Engineer: The target is the L-amino acid ligase C-terminal domain-containing protein from Paenibacillus larvae.

Target sequence: MGEDFDLRPTKKRGACIRFLLAEKGGTVRQWMGTENVMNIPGVVHFGFDKQVGDTVVMPPEKFMDFRLCYVIVEGDDTDDAILKAEQALANVRCMIE

Starting binder sequence: LRISLDAAAIIDIPPGASAEDILAAADDAFKLMKKYLSGEPARVILRPPRRKQDAINAELRNSPNYEVVPKEDGVLEVVERLD

Computed backbone of the complex, before any changes:
């Protein structure tokens, strides 16, 4: 009985949803930096929770209304997906007045 | 050859959020993962306010749809109950 080695590698993949949160309430006036999100490798989806003209209400008045947008990313593992999600959102800005 | 997908949605819990608000946010995150990701299992990572892990766990632990598992780094992992 000769050599024995494992030929069945487990391919681990990860995924992450990351949300961009408002820092203040008000009315959404402009989105910036959104056009490059889908260029980050691994991004599966980018979605808006708020559009221009929408109001944003901060906690404690409303607890989940301050979500602005989200990205869904796949990567080599969950930590990789998290880093790519951060990269995808790094230059996204939502102007609220 | 096996492919394992480890999917997580990260939810920061604001101070004073009710269990109802938290579970609704988790439910939405599971729906998004199911819609856009092709793998299982999925989990939601709740990041509670400082020192609120135990209180929030106690409020959520009896959810009929979710199992909530406290972790050492202060987060709560949420998975769907299998039936």
């Amino acid at each position: 009985m000769g050599e024995d080695f494992d030929l069945r590698p487990t391919k681990k993949r990860g995924a992450c949803i990351r949300f961009l949160l408002a820092e203040k309430g008000g009315t959404v006036r402009q989105w910036m930096g959104t056009e490059n999100v889908m260029n980050i490798p691994g991004v599966v989806h980018f979605g808006f929770d708020k559009q221009v003209g929408d109001t944003v209400v901060m906690p404690p008045e409303k607890f989940m209304d301050f979500r602005l947008c989200y990205v869904i990313v796949e990567g080599d593992d969950t930590d990789d997906a998290i880093l790519k999600a951060e990269q995808a959102l790094a230059n996204v800005r939502c102007m609220i007045e | 050859l096996r492919i394992s997908l480890d999917a997580a949605a990260i939810i920061d819990i604001p101070p004073g959020a009710s269990a109802e608000d938290i579970l609704a946010a988790a439910d939405d995150a599971f729906k998004l993962m199911k819609k856009y990701l092709s793998g299982e299992p999925a989990r939601v990572i709740l990041r509670p306010p400082r020192r609120k892990q135990d209180a929030i766990n106690a409020e959520l632990r009896n959810s009929p749809n979710y199992e909530v598992v406290p972790k050492e780094d202060g987060v709560l992992e949420v998975v769907e109950r299998l039936d």

Analyst: All structures and binding effects here are computational predictions, not experimental measurements.

Engineer: Take p.Pro14Lys + p.Tyr36Phe + p.Arg43Glu. Binder Pro14 rests on target Pro59, Phe63 and Phe66, Tyr36 contacts target Ile72 and hydrogen-bonds to His45, and Arg43 grazes target Thr78. Which binds more tightly, this design or the starting template?

Analyst: The template, by a wide predicted margin. The variant has no reliable pose, so contacts cannot explain it. Putting charge against a hydrophobic patch or removing the tyrosine hydroxyl could each contribute.

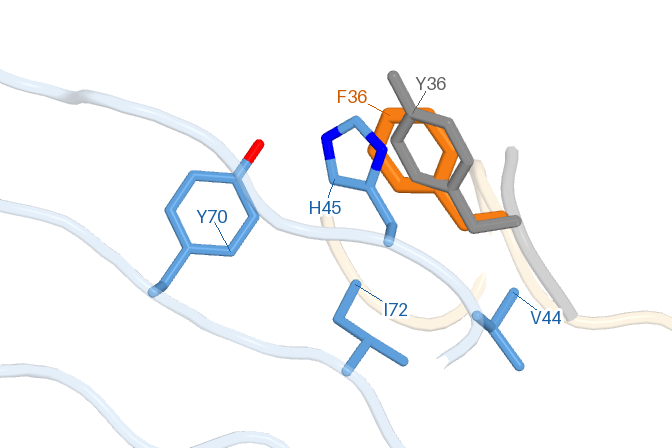
The p.Tyr36Phe change near target Val44, His45, Tyr70 and Ile72, with the old side chain gray, the new one orange and target residues blue. These views use one predicted model apiece and draw its polar contacts as dashes; the text follows the consensus of the predictions, so the two can differ.

Engineer: In the binder's first strand, Arg2 makes a backbone hydrogen bond to target Lys11, Ala7 brushes target Ala15, and Ala8 pairs with target Ala15 and Ile17. What does p.Arg2Asp + p.Ala7Val + p.Ala8Gly do to affinity?

Analyst: It reduces predicted affinity. Val7 sits against target Ala15, but Asp2 only skims target Thr10, and binder positions 8 and 10 lose their backbone bonds to target Ile17. Flexible glycine may loosen the strand pairing.

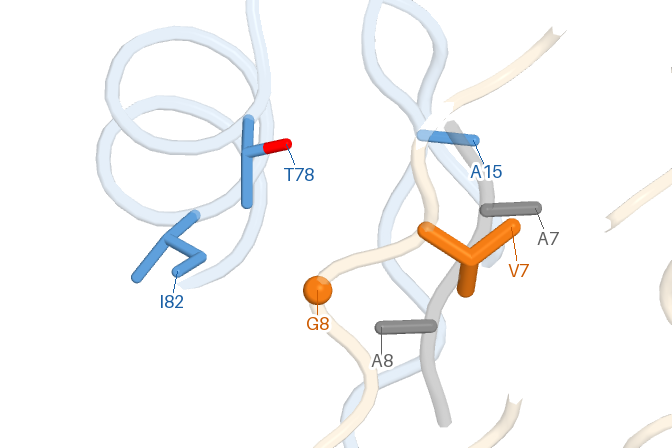
The p.Ala8Gly and p.Ala7Val changes near target Ala15, Thr78 and Ile82.

Engineer: On the first helix, binder Asp21 touches target Phe63, and Leu32 touches target Phe19 and Tyr70. Would p.Asp21Glu + p.Leu32Phe compromise the hold?

Analyst: Yes, severely, in the prediction. Glu21 additionally reaches target Pro59 and Phe32 reaches target Arg67, but binder Pro14 and Ala17 lose contacts, and Tyr36 loses its hydrogen bond. The larger side chains may prevent the helix from settling.

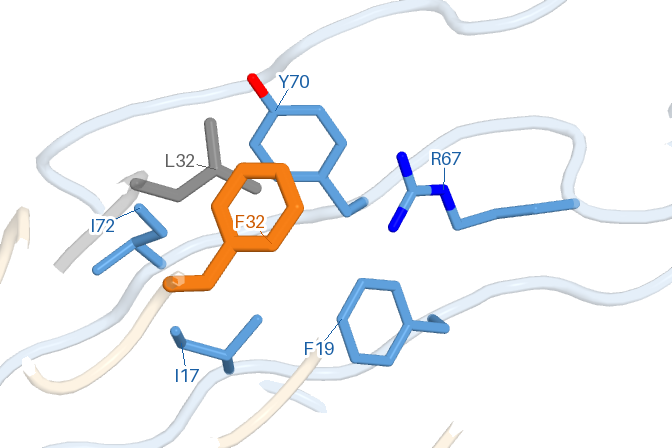
The p.Leu32Phe change near target Phe19, Arg67 and Tyr70.

Engineer: Binder loop residue Ala17 touches target Phe63, and helix residue Tyr36 meets target His45 and Ile72. What does p.Ala17Leu + p.Tyr36Trp do to binding?

Analyst: It strengthens predicted binding, so this becomes the template. Leu17 spans target Phe63 and Phe66, while Trp36 stays against target His45 and Ile72 without the hydrogen bond. More hydrophobic coverage probably helps, though neither change can be credited separately.

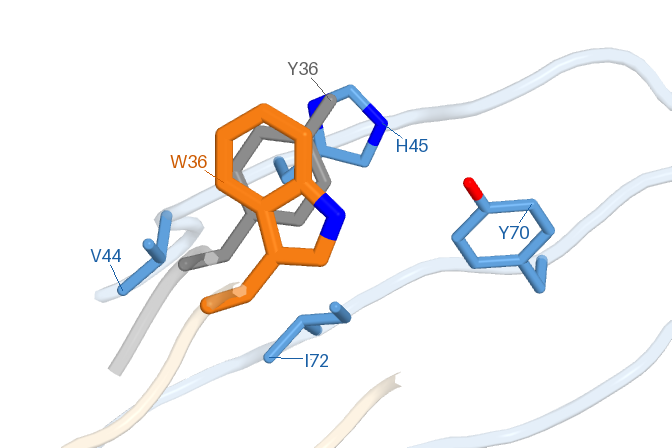
The p.Tyr36Trp change near target Val44, His45 and Ile72.

Engineer: Binder Ala8 engages target Ala15 and Ile17 through its backbone. Compare p.Ala8Val with the new template: which binds more tightly?

Analyst: The variant is predicted to, and it becomes the template. Val8 preserves the pairing and adds contact with target Cys16, Thr78 and Ile82. Valine suits strands, and its branched side chain appears to fill a small hollow between the target's strand and helix.

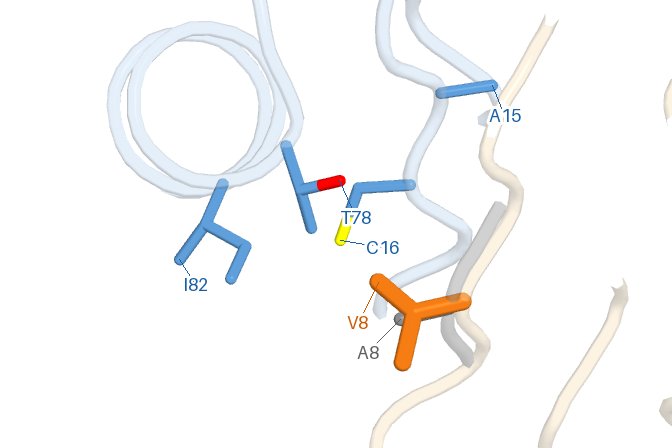
The p.Ala8Val change near target Cys16, Thr78 and Ile82.

Engineer: Binder Gly16, in the loop, lightly touches target Pro59 and Pro60, while Asp21 now leans on target Lys62. How does p.Gly16Ile + p.Asp21Tyr affect affinity?

Analyst: Predicted affinity falls sharply. Ile16 lies against those prolines and Tyr21 against target Phe63, but binder Ile10 loses target Cys16, and Ile11 loses target Phe19 and Phe63. Added bulk, or losing glycine's backbone freedom, may dislodge the strand's end.

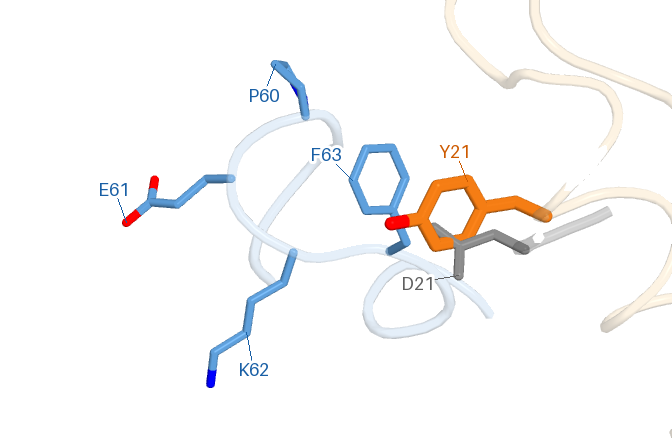
The p.Asp21Tyr change near target Lys62 and Phe63.

Engineer: Binder Leu5 lies along target Arg13, Gly14 and Ala15. Asp6 pairs with that strand and hydrogen-bonds to target Thr78, and Leu37 touches target Ala15, Ile72 and Glu74. Would p.Leu5Ile + p.Asp6Asn + p.Leu37Phe weaken the hold?

Analyst: Unlikely; the predicted hold tightens, and these changes join the template. Ile5 retains target Gly14 and Ala15, Asn6 keeps the pairing but releases target Thr78, and Phe37 keeps leucine's partners. Binder Leu32 gains target Ile17 and Trp36 gains target Val44, although Asp28 loses its salt bridge to target Arg67. Snugger hydrophobic packing may outweigh the polar losses.

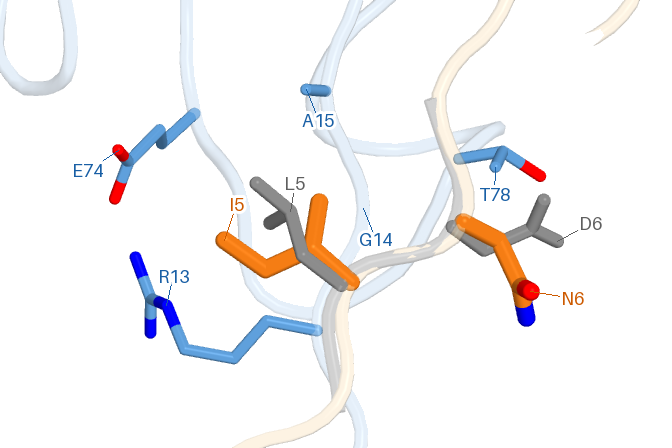
The p.Asp6Asn and p.Leu5Ile changes near target Arg13, Gly14, Ala15 and Thr78.

Engineer: Binder Arg2 pairs with target Pro9 and Lys11, and Ile5 covers target Gly14 and Ala15. Binder Arg2 and Arg47 also sit near like charges, target Arg8 and Arg18. What does p.Arg2Ile + p.Ile5Gln + p.Arg47Gln do to binding?

Analyst: It greatly weakens modelled binding. Ile2 moves to target Glu74, Gln5 and Gln47 make only glancing contact, and binder Ser4 loses its backbone pairing. The strand's beginning seems to peel away, outweighing any relief from charge repulsion.

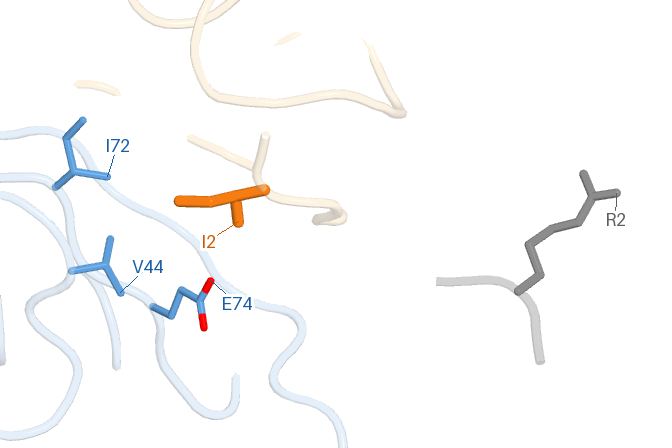
The p.Arg2Ile change near target Val44, Ile72 and Glu74, with the old binder overlaid on the new pose.

Engineer: Binder Ile3 touches target Arg13, Ile10 touches target Cys16, Arg18 and Ile82, and Trp36 covers target Val44, His45 and Ile72. Which binds more tightly, p.Ile3Glu + p.Ile10Asn + p.Trp36Thr or the template?

Analyst: The predictions favor the template. Glu3 stays beside target Arg13, and Asn10 gains hydrogen bonds to target Arg18 and Phe19 but gives up isoleucine's packing. Thr36 leaves tryptophan's patch for target Ile17. The polar gains probably cannot repay the lost hydrophobic burial.

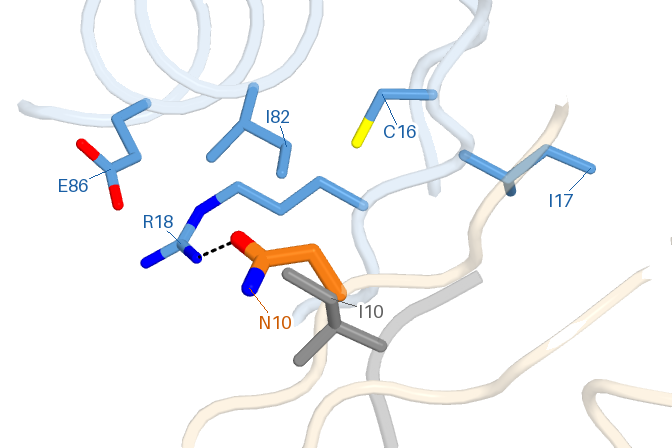
The p.Ile10Asn change near target Cys16, Arg18 and Ile82.

Engineer: Binder Ser4 pairs with target Lys11 and Arg13. What does p.Ser4Glu do to affinity?

Analyst: It leaves predicted affinity about the same, so the template keeps serine. Glu4 retains the pairing and touches target Lys12 without forming a salt bridge. The backbone apparently does the work here.

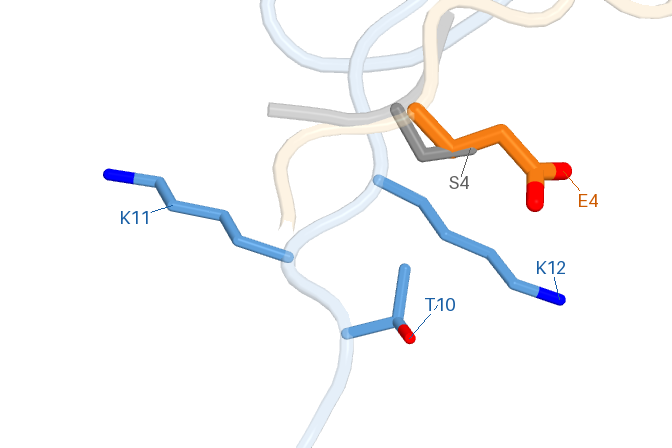
The p.Ser4Glu change near target Thr10, Lys11 and Lys12.

Engineer: Binder Ala7 brushes target Ala15, and helix residue Ala29 sits against target Phe19. Would p.Ala7Val + p.Ala29Gly compromise the hold?

Analyst: Yes, the computed hold loosens. Val7 again meets target Ala15, but Gly29 hardly reaches target Phe19, and binder Ile10, Ile11 and Pro14 lose contacts. Glycine removes a methyl group and tends to destabilize helices. Still, Val7 appears only in weaker designs and could share the blame.

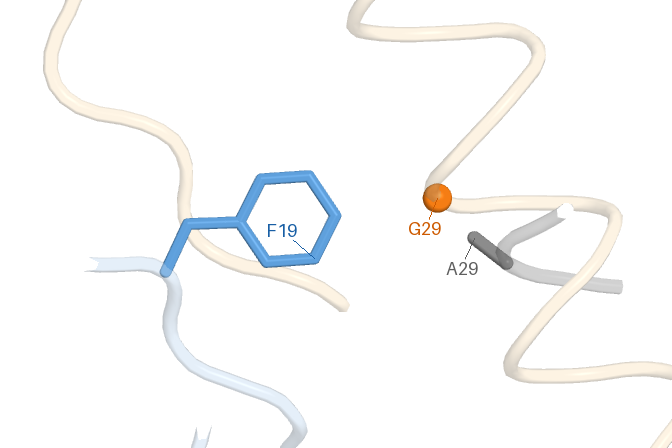
The p.Ala29Gly change near target Phe19.

Engineer: Binder Val8 pairs with target Ala15 and Ile17 and nestles against target Cys16 and Ile82. What does p.Val8Pro do to binding?

Analyst: It weakens predicted binding dramatically. Pro8 touches only target Thr78, and pairing disappears both here and at binder Arg2. Proline has no backbone amide hydrogen to donate and bends strands, which likely explains the spreading disruption.

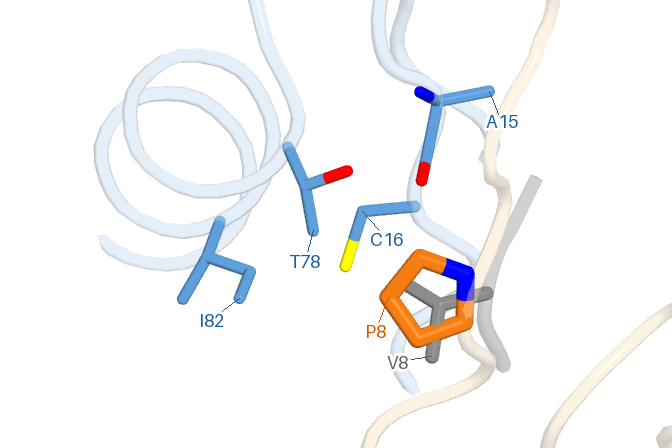
The p.Val8Pro change near target Ala15, Cys16, Thr78 and Ile82.

Engineer: Binder Ala25, in the helix, rests against target Phe63. Does p.Ala25Arg or the template bind more tightly?

Analyst: The template is expected to. Arg25 contacts target Phe66 instead, while binder Ile11 loses target Phe63 and Pro14 loses target Pro59. A long, charged side chain probably crowds this aromatic patch.

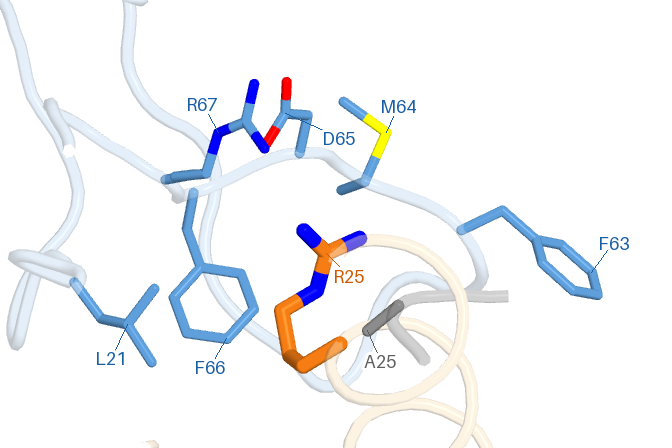
The p.Ala25Arg change near target Phe63, Met64 and Phe66.

Engineer: Binder Ile3 touches target Arg13, Ser4 pairs through its backbone, and Leu60, in the second helix, has no lasting target contact. How does p.Ile3Val + p.Ser4Glu + p.Leu60Phe affect affinity?

Analyst: Predicted affinity holds steady, and the template stays. Val3 and Glu4 preserve those interactions, and Phe60 remains outside the interface, so these positions seem to allow some freedom.

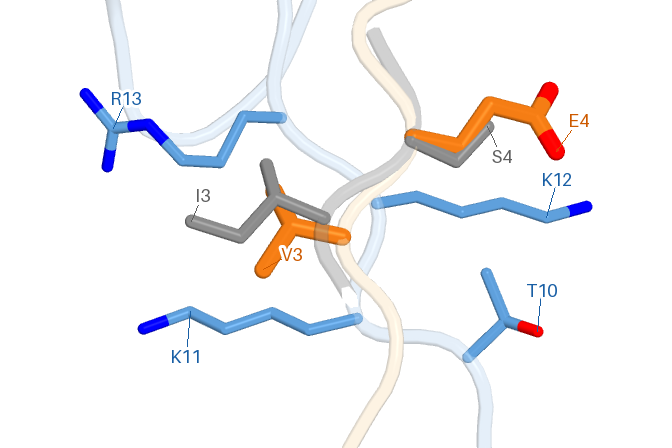
The p.Ser4Glu and p.Ile3Val changes near target Lys11, Lys12 and Arg13.

Engineer: Binder Val8 sits against target Cys16 and Ile82, and Leu17 against target Phe63 and Phe66. Would p.Val8Trp + p.Leu17Asp compromise the hold?

Analyst: Yes, the predicted loss is large. The binder shifts, Trp8 merely skims target Ala15 and Thr78, and Asp17 grazes target Pro59 and Phe66. Pairing with target Lys11 also breaks. Tryptophan is probably too big for the hollow, and aspartate poorly suited to the aromatic patch.

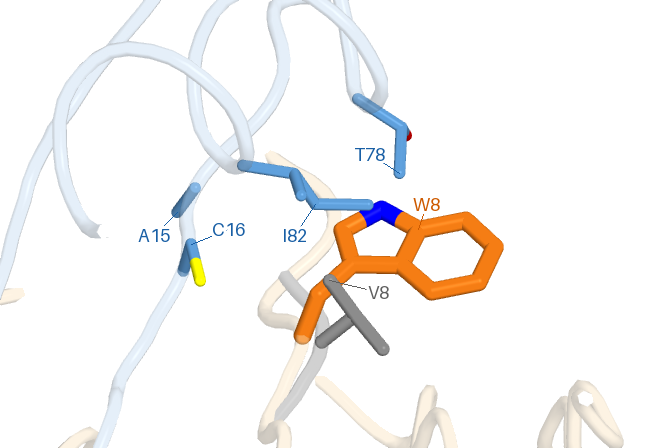
The p.Val8Trp change near target Cys16, Thr78 and Ile82.

Engineer: Binder Leu1 touches target Pro9 and Lys11, Ala7 brushes target Ala15, and Phe37 covers target Ala15, Ile72 and Glu74. What does p.Leu1Ile + p.Ala7Lys + p.Phe37Val do to binding?

Analyst: It weakens modelled binding. Ile1 keeps only target Lys11, Lys7 adds no contact, and Val37 reaches only target Ala15. Binder Trp36 also loses target Val44. Valine may be too short for this surface, though its effect is not isolated.

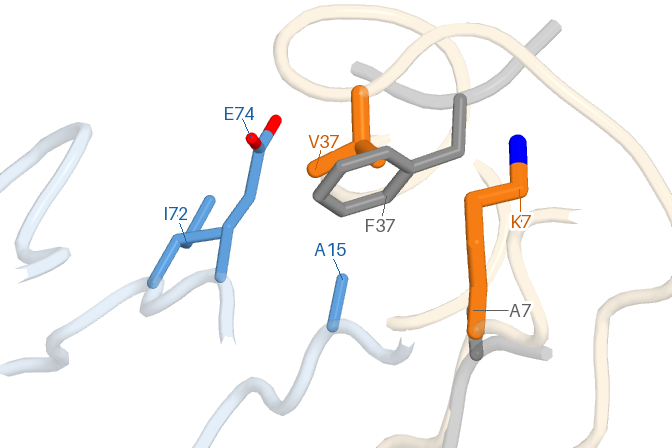
The p.Phe37Val and p.Ala7Lys changes near target Ala15, Ile72 and Glu74.

Engineer: Which design is best overall?

Analyst: The template carrying p.Leu5Ile + p.Asp6Asn + p.Ala8Val + p.Ala17Leu + p.Tyr36Trp + p.Leu37Phe. It has a confidently modelled interface and is predicted to bind far better than the starting binder.

Final binder sequence: LRISINAVAIIDIPPGLSAEDILAAADDAFKLMKKWFSGEPARVILRPPRRKQDAINAELRNSPNYEVVPKEDGVLEVVERLD

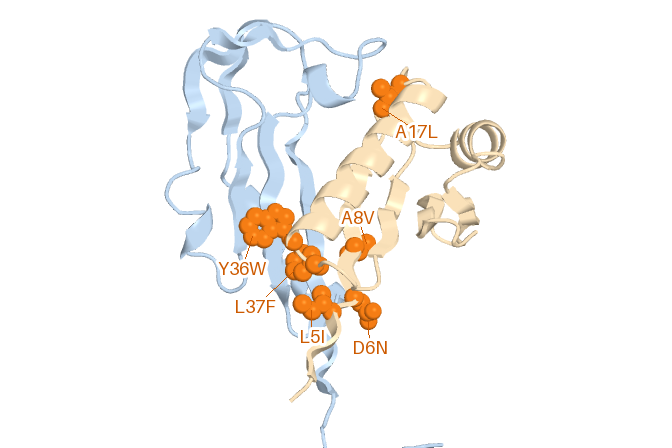
The whole final complex, with the target pale blue, the binder pale orange and side chains that differ from the start as orange spheres.

Engineer: What does this target want from a binder?

Analyst: The predictions favor an unbroken strand, with binder positions 2, 4, 6, 8 and 10 pairing along target Pro9 to Ile17. The clearest side-chain preference is valine at 8, against target Cys16 and Ile82, with hydrophobic isoleucines at 5, 10 and 11 in support. Position 4 accepts serine or glutamate.

Beyond the strand, much of the evidence comes from combined changes. It favors Pro14 and Leu17 at the target's Phe63 and Phe66 patch, small alanines at 25 and 29, and Leu32 against target Phe19 and Tyr70. Large hydrophobic residues suit 36 and 37, around target Ile72.

The predictions argue against proline, glycine or great bulk at 8, charge at 14, 17 or 25, larger residues at 16, 21 or 32, and trading hydrophobic packing for polar contacts.